# Mutating a nanobody against NADH dehydrogenase assembly factor 3

The starting design was a 126-residue nanobody seated against a largely helical face of NADH dehydrogenase [ubiquinone] 1 alpha subcomplex assembly factor 3, from Pseudomonadota.

Target sequence: MHIQQDETTATYQIKRYEPGKIWINEACYEQSVIIRPHQLIVPWEPNQFADLTTRHFESLYDNKPDILLLGTGEISAIPSDDLLQELWQKGIGIEFMDSRRACFTYTVLAAEERNVAACIIIQ

Starting nanobody, numbered sequentially: EVQLVESGGGLVQAGDSLRLSCTASGRTVNTSLVAWFRQAPGKEREFVSVINQNFDYTDYADSVRGRFSISADSAKNTVYLQMNSLKPEDTAVYYCAVRPPGSPFNLMLDASYAHWGQGTQVTVSS

Structure prediction before any mutation:
């Protein structure tokens, strides 16, 4: 249902997600990404949730999003207390969910022109 | 403001099917995200299903997953909730709603939605 669809100003739009693949604009990527409305980082090093450390988020420290989504792969997972605490000490609040839901949530928030970033594991 | 109207409710037997409709009219709201919620007598309103038409995504509460199916017909400004294998526990008033900008991040929370319709009653007898 579209009552009236606003045009987005985002440079990077997630178009589709499948296990192992993410479509951003006209391109298909088989690697993990960090996406913001006007910034795309590919590849993002981790390709599975177990490999995540605080250093994987360092690119966000200089320009923190208001909302950070972590797509944890095909299965929703909870980051370690150490990772959560360090990110919170850096002023970064993080939401975790499986990667399909992260793509979905990112798309909604980006269309609302929120200051959102998504770190999405593609495996 | 957009106005949402639910229809298609009724009295059915356990195991039956019903299809609910949510039709939008009125002024524009910036949303492709439409959700169904329900409220049983004496209970709080609970999430049922959500569809995002701009990103091929649907999701469901665990209690209805596999039995209910949400779909959209953008040409008719209508979202449907197909309810199969109905149980007495599905008895409720069903509401549709849309998400306004700036709402809470939890997309399954009723506080994240607005422009609620007046609801349509579904009653499932045993």
């Amino acid at each position: 249902m579209h009552i009236q669809q606003d045009e987005t100003t985002a440079t990077y739009q997630i178009k589709r997600y499948e296990p192992g693949k993410i479509w951003i604009n006209e391109a298909c990527y088989e690697q993990s990404v960090i996406i913001r409305p006007h910034q795309l980082i590919v590849p993002w090093e981790p390709n599975q949730f177990a490999d995540l450390t605080t250093r994987h988020f360092e690119s966000l420290y200089d320009n923190k999003p208001d909302i950070l989504l972590l797509g944890t792969g095909e299965i929703s997972a909870i980051p370690s207390d150490d990772l959560l605490q360090e990110l919170w000490q850096k002023g970064i609040g993080i939401e975790f969910m499986d990667s399909r839901r992260a793509c979905f949530t990112y798309t909604v928030l980006a269309a609302e022109e929120r200051n959102v970033a998504a770190c999405i594991i593609i495996q | 403001e957009v106005q949402l109207v639910e229809s298609g409710g009724g009295l059915v037997q356990a195991g039956d099917s019903l299809r609910l409709s949510c039709t939008a009219s009125g002024r524009t709201v910036n949303t492709s995200l439409v959700a169904w919620f329900r409220q049983a007598p004496g209970k709080e309103r609970e999430f049922v299903s959500v569809i995002n038409q701009n990103f091929d995504y649907t999701d469901y509460a665990d209690s209805v997953r596999g039995r209910f199916s949400i779909s959209a017909d953008s040409a008719k400004n209508t979202v449907y909730l197909q309810m199969n294998s109905l149980k007495p526990e599905d008895t409720a008033v069903y509401y549709c709603a849309v998400r306004p900008p700036g709402s809470p991040f939890n997309l399954m929370l009723d506080a994240s939605y607005a422009h609620w319709g007046q609801g349509t009653q579904v009653t499932v007898s045993s």

The nanobody's Leu33, Val50, Asn52, Tyr57 and Leu107 gathered around target Phe104. Salt bridges flanked this cluster, from Asp59 to target Arg101 and from Arg99 to target Glu112. All structures and binding effects described here were computed, and none has been tested experimentally.

## Phe55Tyr

Phe55Tyr, in CDR2, was predicted to stabilize the complex and was kept. The ring still lay against target Thr107 and now also reached Gln13, whose polar side chain plausibly suited the added hydroxyl. Elsewhere, the nanobody's Gly102 backbone gained a hydrogen bond to target Glu112.

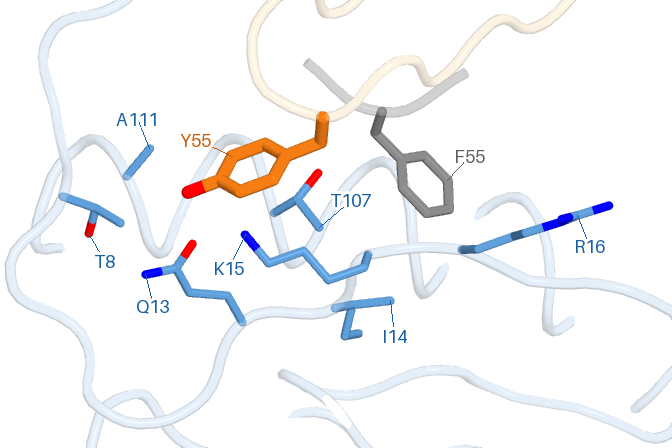
Phe55Tyr, with the old side chain gray, the new one orange, and target residues including Gln13 and Thr107 blue. Throughout, dashed lines are the polar contacts of just the one model drawn; only those that persist from model to model count as bonds in the text.

## Leu107Pro

With Leu107Pro in CDR3, the modelled interaction got weaker, so leucine stayed. It had rested against target Val108, whereas the proline candidate could not be placed reliably. Proline is shorter and restricts the backbone, which this version of the nanobody may have accommodated poorly.

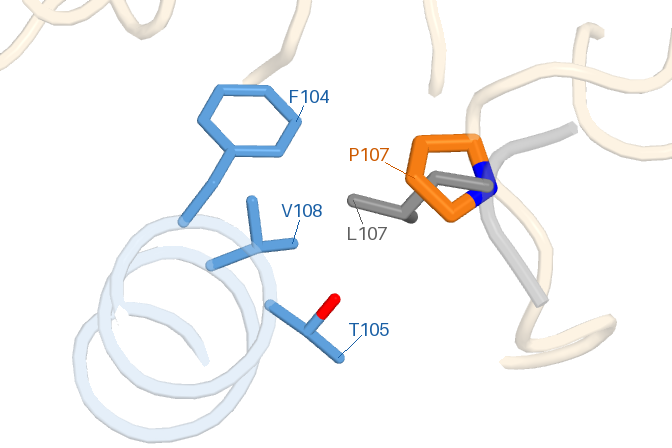
Leu107Pro beside target Phe104, Thr105 and Val108.

## Ser32Ala

Ser32Ala, in CDR1, left predicted affinity essentially unchanged and was not retained. Serine only grazed target Gln4 and alanine found no consistent partner, suggesting that the hydroxyl contributed little.

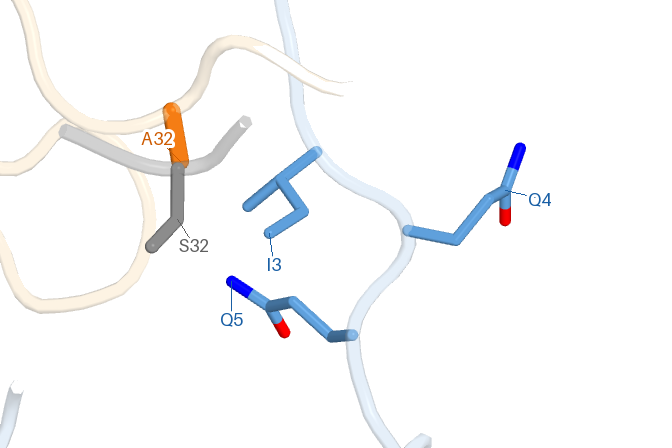
Ser32Ala near target Ile3, Gln4 and Gln5.

## Ser32Leu, Asp59Arg and Gly102His

Combining Ser32Leu, Asp59Arg and Gly102His, one in each CDR, gave a candidate that underperformed in silico and was dropped. Its pose was uncertain. Asp59 had paired with target Arg101, so arginine there could have turned attraction into repulsion. However, histidine might also have disturbed Gly102's backbone bond to target Glu112, and leucine added bulk near target Gln4.

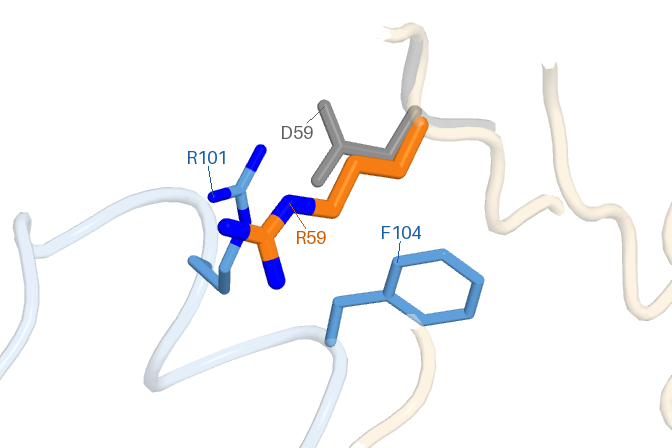
Asp59Arg laid onto the earlier pose, with target Arg101 and Phe104.

## Asn30Lys, Leu33Ala and Val34Phe

The CDR1 mutations Asn30Lys, Leu33Ala and Val34Phe were together expected to reduce affinity and were discarded. Asn30 had hydrogen-bonded to the backbone of target Asp6, Leu33 had touched target Val108, and Val34 had no regular partner. Lost contacts or crowding by phenylalanine were both possible, but no dependable pose emerged to distinguish them.

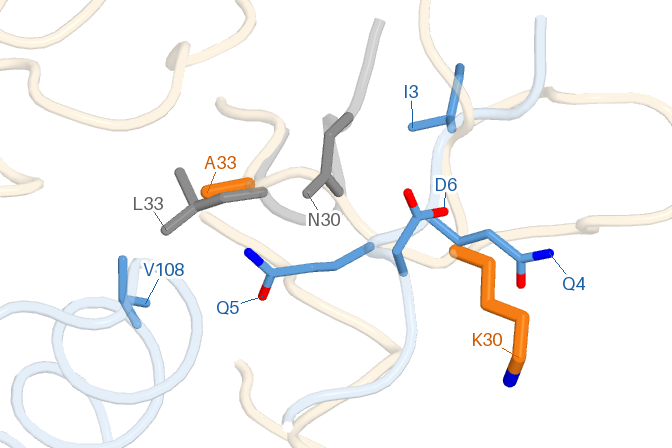
Asn30Lys and Leu33Ala laid onto the earlier pose, near target Gln4, Asp6 and Val108.

## Ser103Ala

In CDR3, Ser103Ala performed about as well in silico as the best design so far and was not adopted. The hydrogen bond to target Arg114 survived, as it used the nanobody's backbone. Leu33 gained contact with target Phe104, while Tyr57 and Gly102 lost contacts with the target.

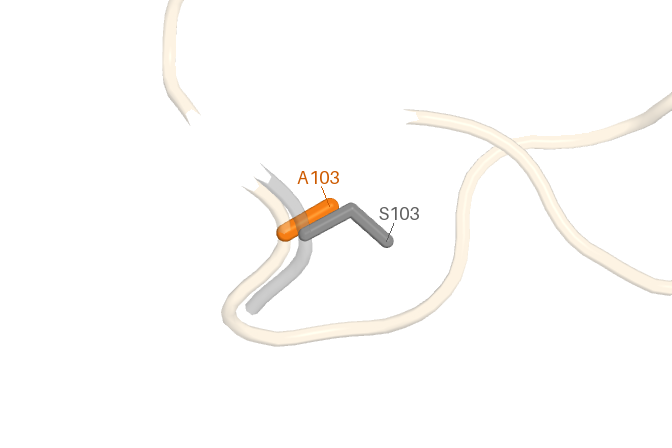
Ser103Ala, with no target residue close enough to be drawn.

## Leu33Val and Met108Leu

The candidate carrying Leu33Val in CDR1 and Met108Leu in CDR3 was expected to be a stronger binder and became the best design so far. Position 33 still met target Val108, and position 108 still met target Arg101. Both new side chains have fewer rotatable bonds to immobilize, but the unchanged partners neither explained the gain nor singled out either mutation.

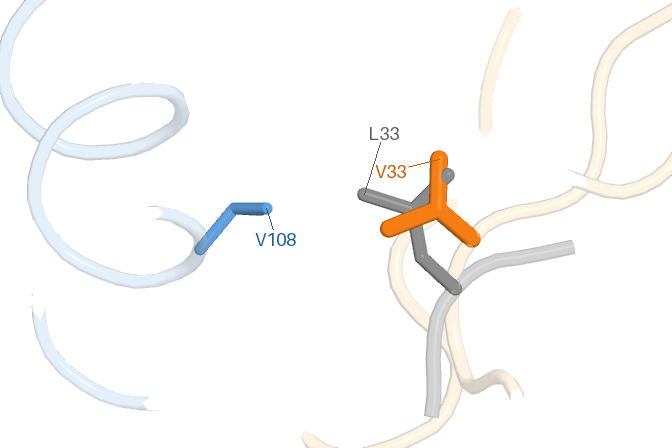
Leu33Val beside target Val108.

## Asp59Asn, Ser103Asn and Leu107His

Asp59Asn in CDR2, with Ser103Asn and Leu107His in CDR3, was predicted to destabilize the complex severely and was rejected. No reliable pose remained. The mutations removed the charge facing target Arg101, enlarged the residue bonded to target Arg114, and put a polar ring where leucine had covered target Phe104 and Val108. Any of these could have contributed.

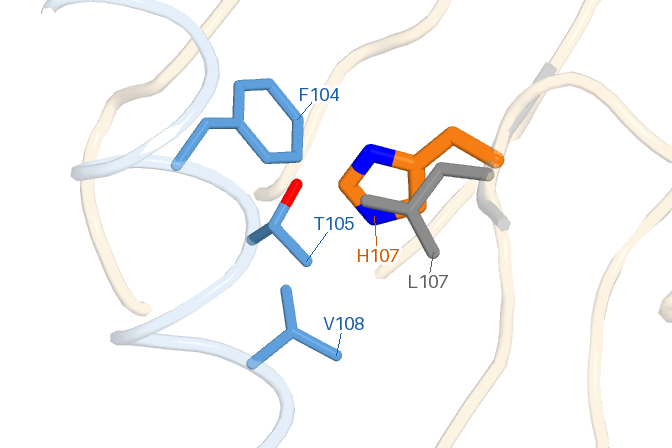
Leu107His laid onto the earlier pose, with target Phe104, Thr105 and Val108.

## Ser103Thr

Ser103Thr weakened the modelled interaction, and serine stayed. Its backbone had bonded to target Arg114, but the threonine candidate's placement was unresolved. Since alanine had been tolerated, branching close to the backbone may have suited this part of CDR3 poorly.

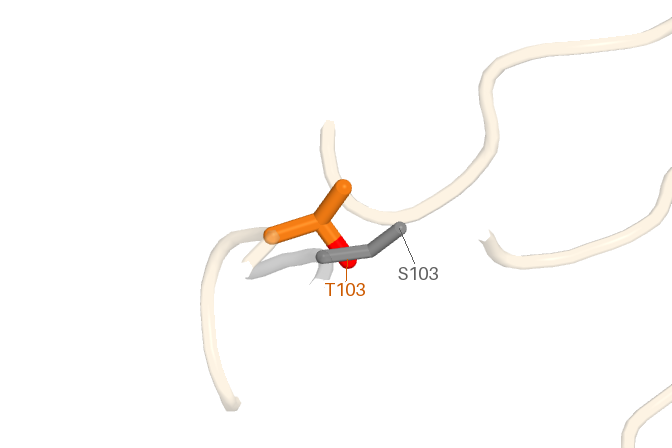
Ser103Thr, with no target residue near enough to appear.

## Asn52Ser

Asn52Ser, in CDR2, made no appreciable difference to predicted binding and was set aside. Both side chains touched target Phe104, so that contact did not require the amide. The nanobody's Val34 also picked up target Ile3, without evident benefit.

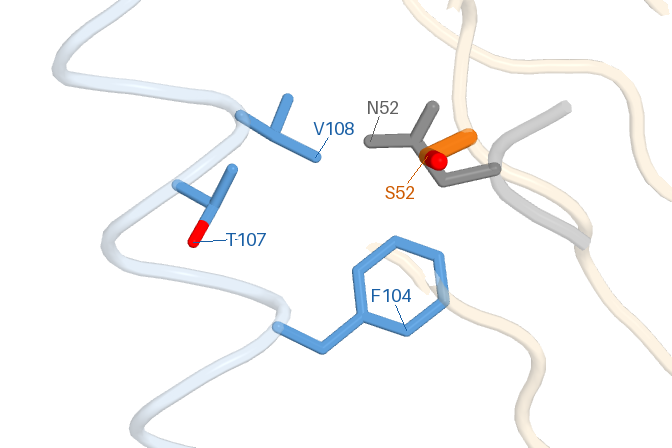
Asn52Ser with target Phe104, Thr107 and Val108.

## Tyr57Trp, Pro101Phe and Ser103Asn

With Tyr57Trp in CDR2 and Pro101Phe and Ser103Asn in CDR3, the nanobody was expected to be a much weaker binder, and none was kept. Tyr57 had nestled among target Ile14, Cys103, Phe104 and Thr107, while Pro101 met target Glu112 and Ser103 bonded to target Arg114. Every replacement was larger, making crowding plausible, though there was no trustworthy pose to confirm it.

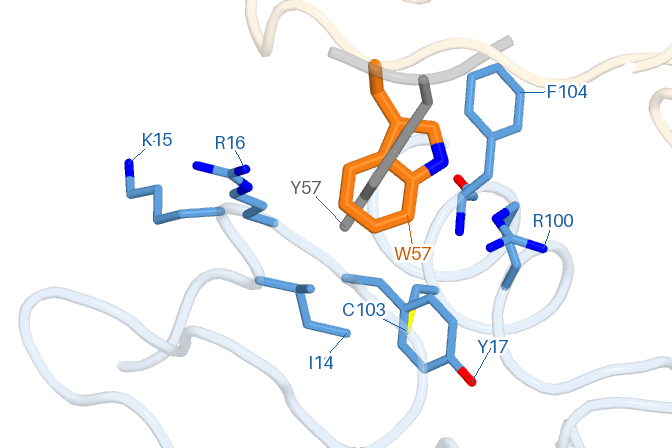
Tyr57Trp among target residues including Ile14, Cys103 and Phe104.

## Leu107Ile and Leu108Lys

The CDR3 pair Leu107Ile and Leu108Lys underperformed badly in silico and was dropped. Leu107 had contacted target Phe104 and Val108, and Leu108 had lain against target Arg101. The new arrangement was uncertain, but lysine may have repelled that arginine, and isoleucine's different branching may have spoiled the fit.

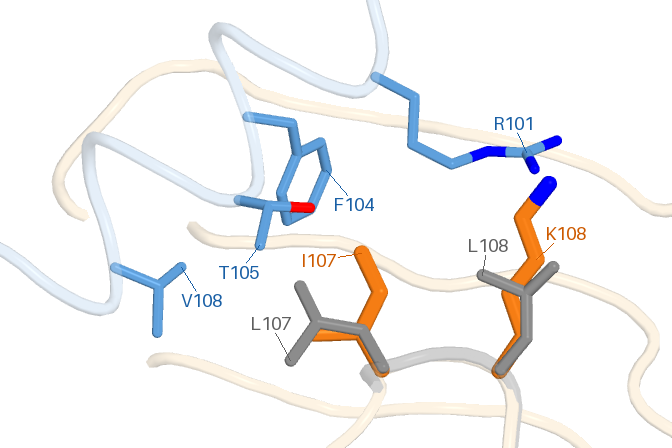
Leu107Ile and Leu108Lys laid onto the earlier pose, with target Arg101, Phe104 and Val108.

## Pro100Glu and Leu109Asp

Pro100Glu and Leu109Asp, both in CDR3, were expected to enhance affinity and were carried forward. Glutamate, like proline, only brushed target Glu112, and position 109 had no lasting contact before or after, so local contacts did not explain the result. In CDR1, Val29 gained a backbone hydrogen bond with target Gln4, and Asn30 gained bonds to target Asp6, suggesting an indirect effect.

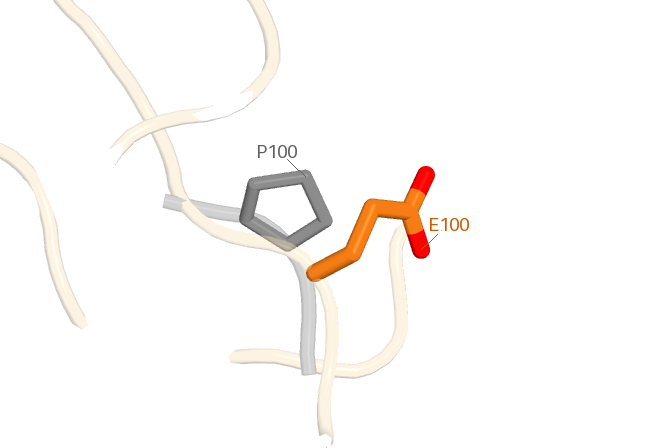
Pro100Glu, with no target residue within drawing range.

## Ser103Thr with Glu100 and Asp109 present

Tried on the updated design, Ser103Thr was predicted to destabilize the complex and was again rejected. The backbone bond to target Arg114 persisted, but Arg99 lost target Val108, and Pro101 and Gly102 lost target Glu112. Although Phe105 gained target Ile67, threonine seemed to unsettle the preceding stretch of CDR3.

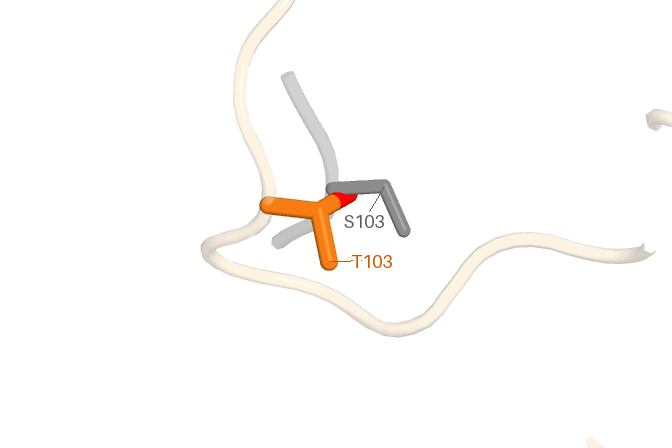
Ser103Thr, with no target residue close enough to show.

## Asn52Ser with Glu100 and Asp109 present

When Asn52Ser was repeated, the modelled interaction got stronger, giving a new best design so far. Serine still touched target Phe104, but the pose shifted. Val33 and Tyr55 gained contact with that ring, and Tyr55 also reached target Val108, while CDR1 gave up contacts with target His2, Gln4 and the Asp6 backbone. In this background, the smaller residue may have let its neighbours close around the helix.

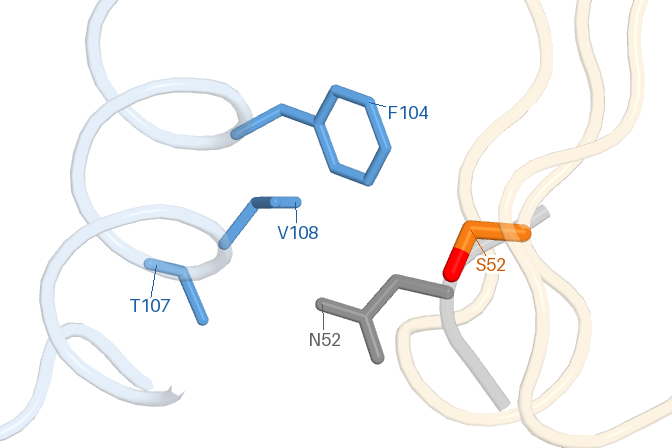
Asn52Ser beside target Phe104, Thr107 and Val108.

## Asn30Asp, Leu107Pro and Ala114Gly

A candidate with Asn30Asp in CDR1 and Leu107Pro and Ala114Gly in CDR3 outperformed the best design so far in silico and was kept. Nanobody positions 30 and 114 had no persistent target contacts before or after. Pro107 retained leucine's contacts with target Phe104 and Thr105 and added Arg101. The nanobody's Phe105 left target Ile67 for target Phe104, Thr105 and Val108, while Gly102 lost its bond to target Glu112.

Proline alone had underperformed earlier, so its fit probably depended on the shifted pose or on the other mutations. None of the three can be credited separately.

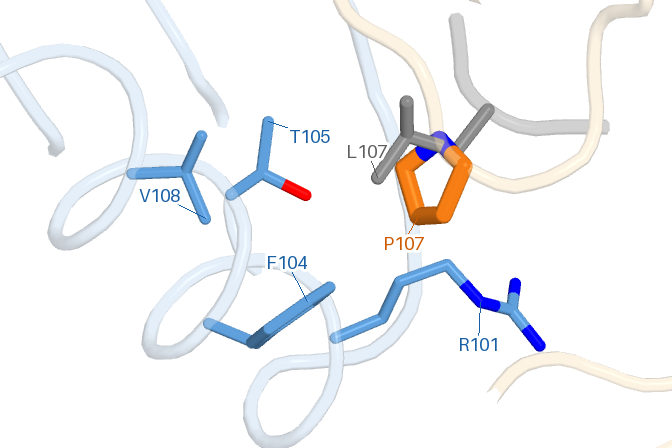
Leu107Pro with target Arg101, Phe104, Thr105 and Val108.

## The final design and what this target wants

That candidate was the overall best, expected to be a much stronger binder than the start. It carried Asn30Asp, Leu33Val, Asn52Ser, Phe55Tyr, Pro100Glu, Leu107Pro, Met108Leu, Leu109Asp and Ala114Gly, and its interface was modelled with confidence.

Final nanobody: EVQLVESGGGLVQAGDSLRLSCTASGRTVDTSVVAWFRQAPGKEREFVSVISQNYDYTDYADSVRGRFSISADSAKNTVYLQMNSLKPEDTAVYYCAVREPGSPFNPLDDASYGHWGQGTQVTVSS

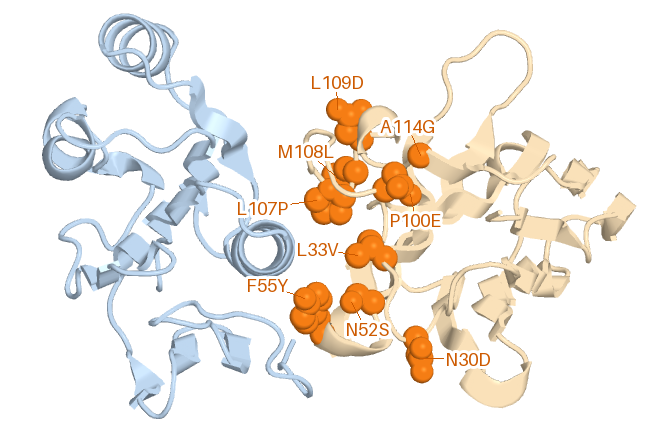
The final complex, with the target pale blue, the nanobody pale orange, and side chains that differ from the start as orange spheres.

The predictions favored enclosing target Phe104 and its helical neighbours with aromatic side chains at nanobody positions 55, 57 and 105, and compact ones at 33 and 52. Position 107 suited leucine or, in the final context, proline. On one flank, target Arg101 was matched by an acid at 59 and leucine at 108. On the other, Arg99 and Pro101 met target Glu112, while a small, unbranched residue at 103 offered its backbone to target Arg114.

The predictions disfavored threonine at 103. Less certainly, because these mutations came in combinations, they argued against removing the acid at 59, placing positive charge near target Arg101, or adding bulk at nanobody positions 57 and 101. They also favored revisiting mutations as the design changed, since both Asn52Ser and Leu107Pro entered the final design after first being passed over.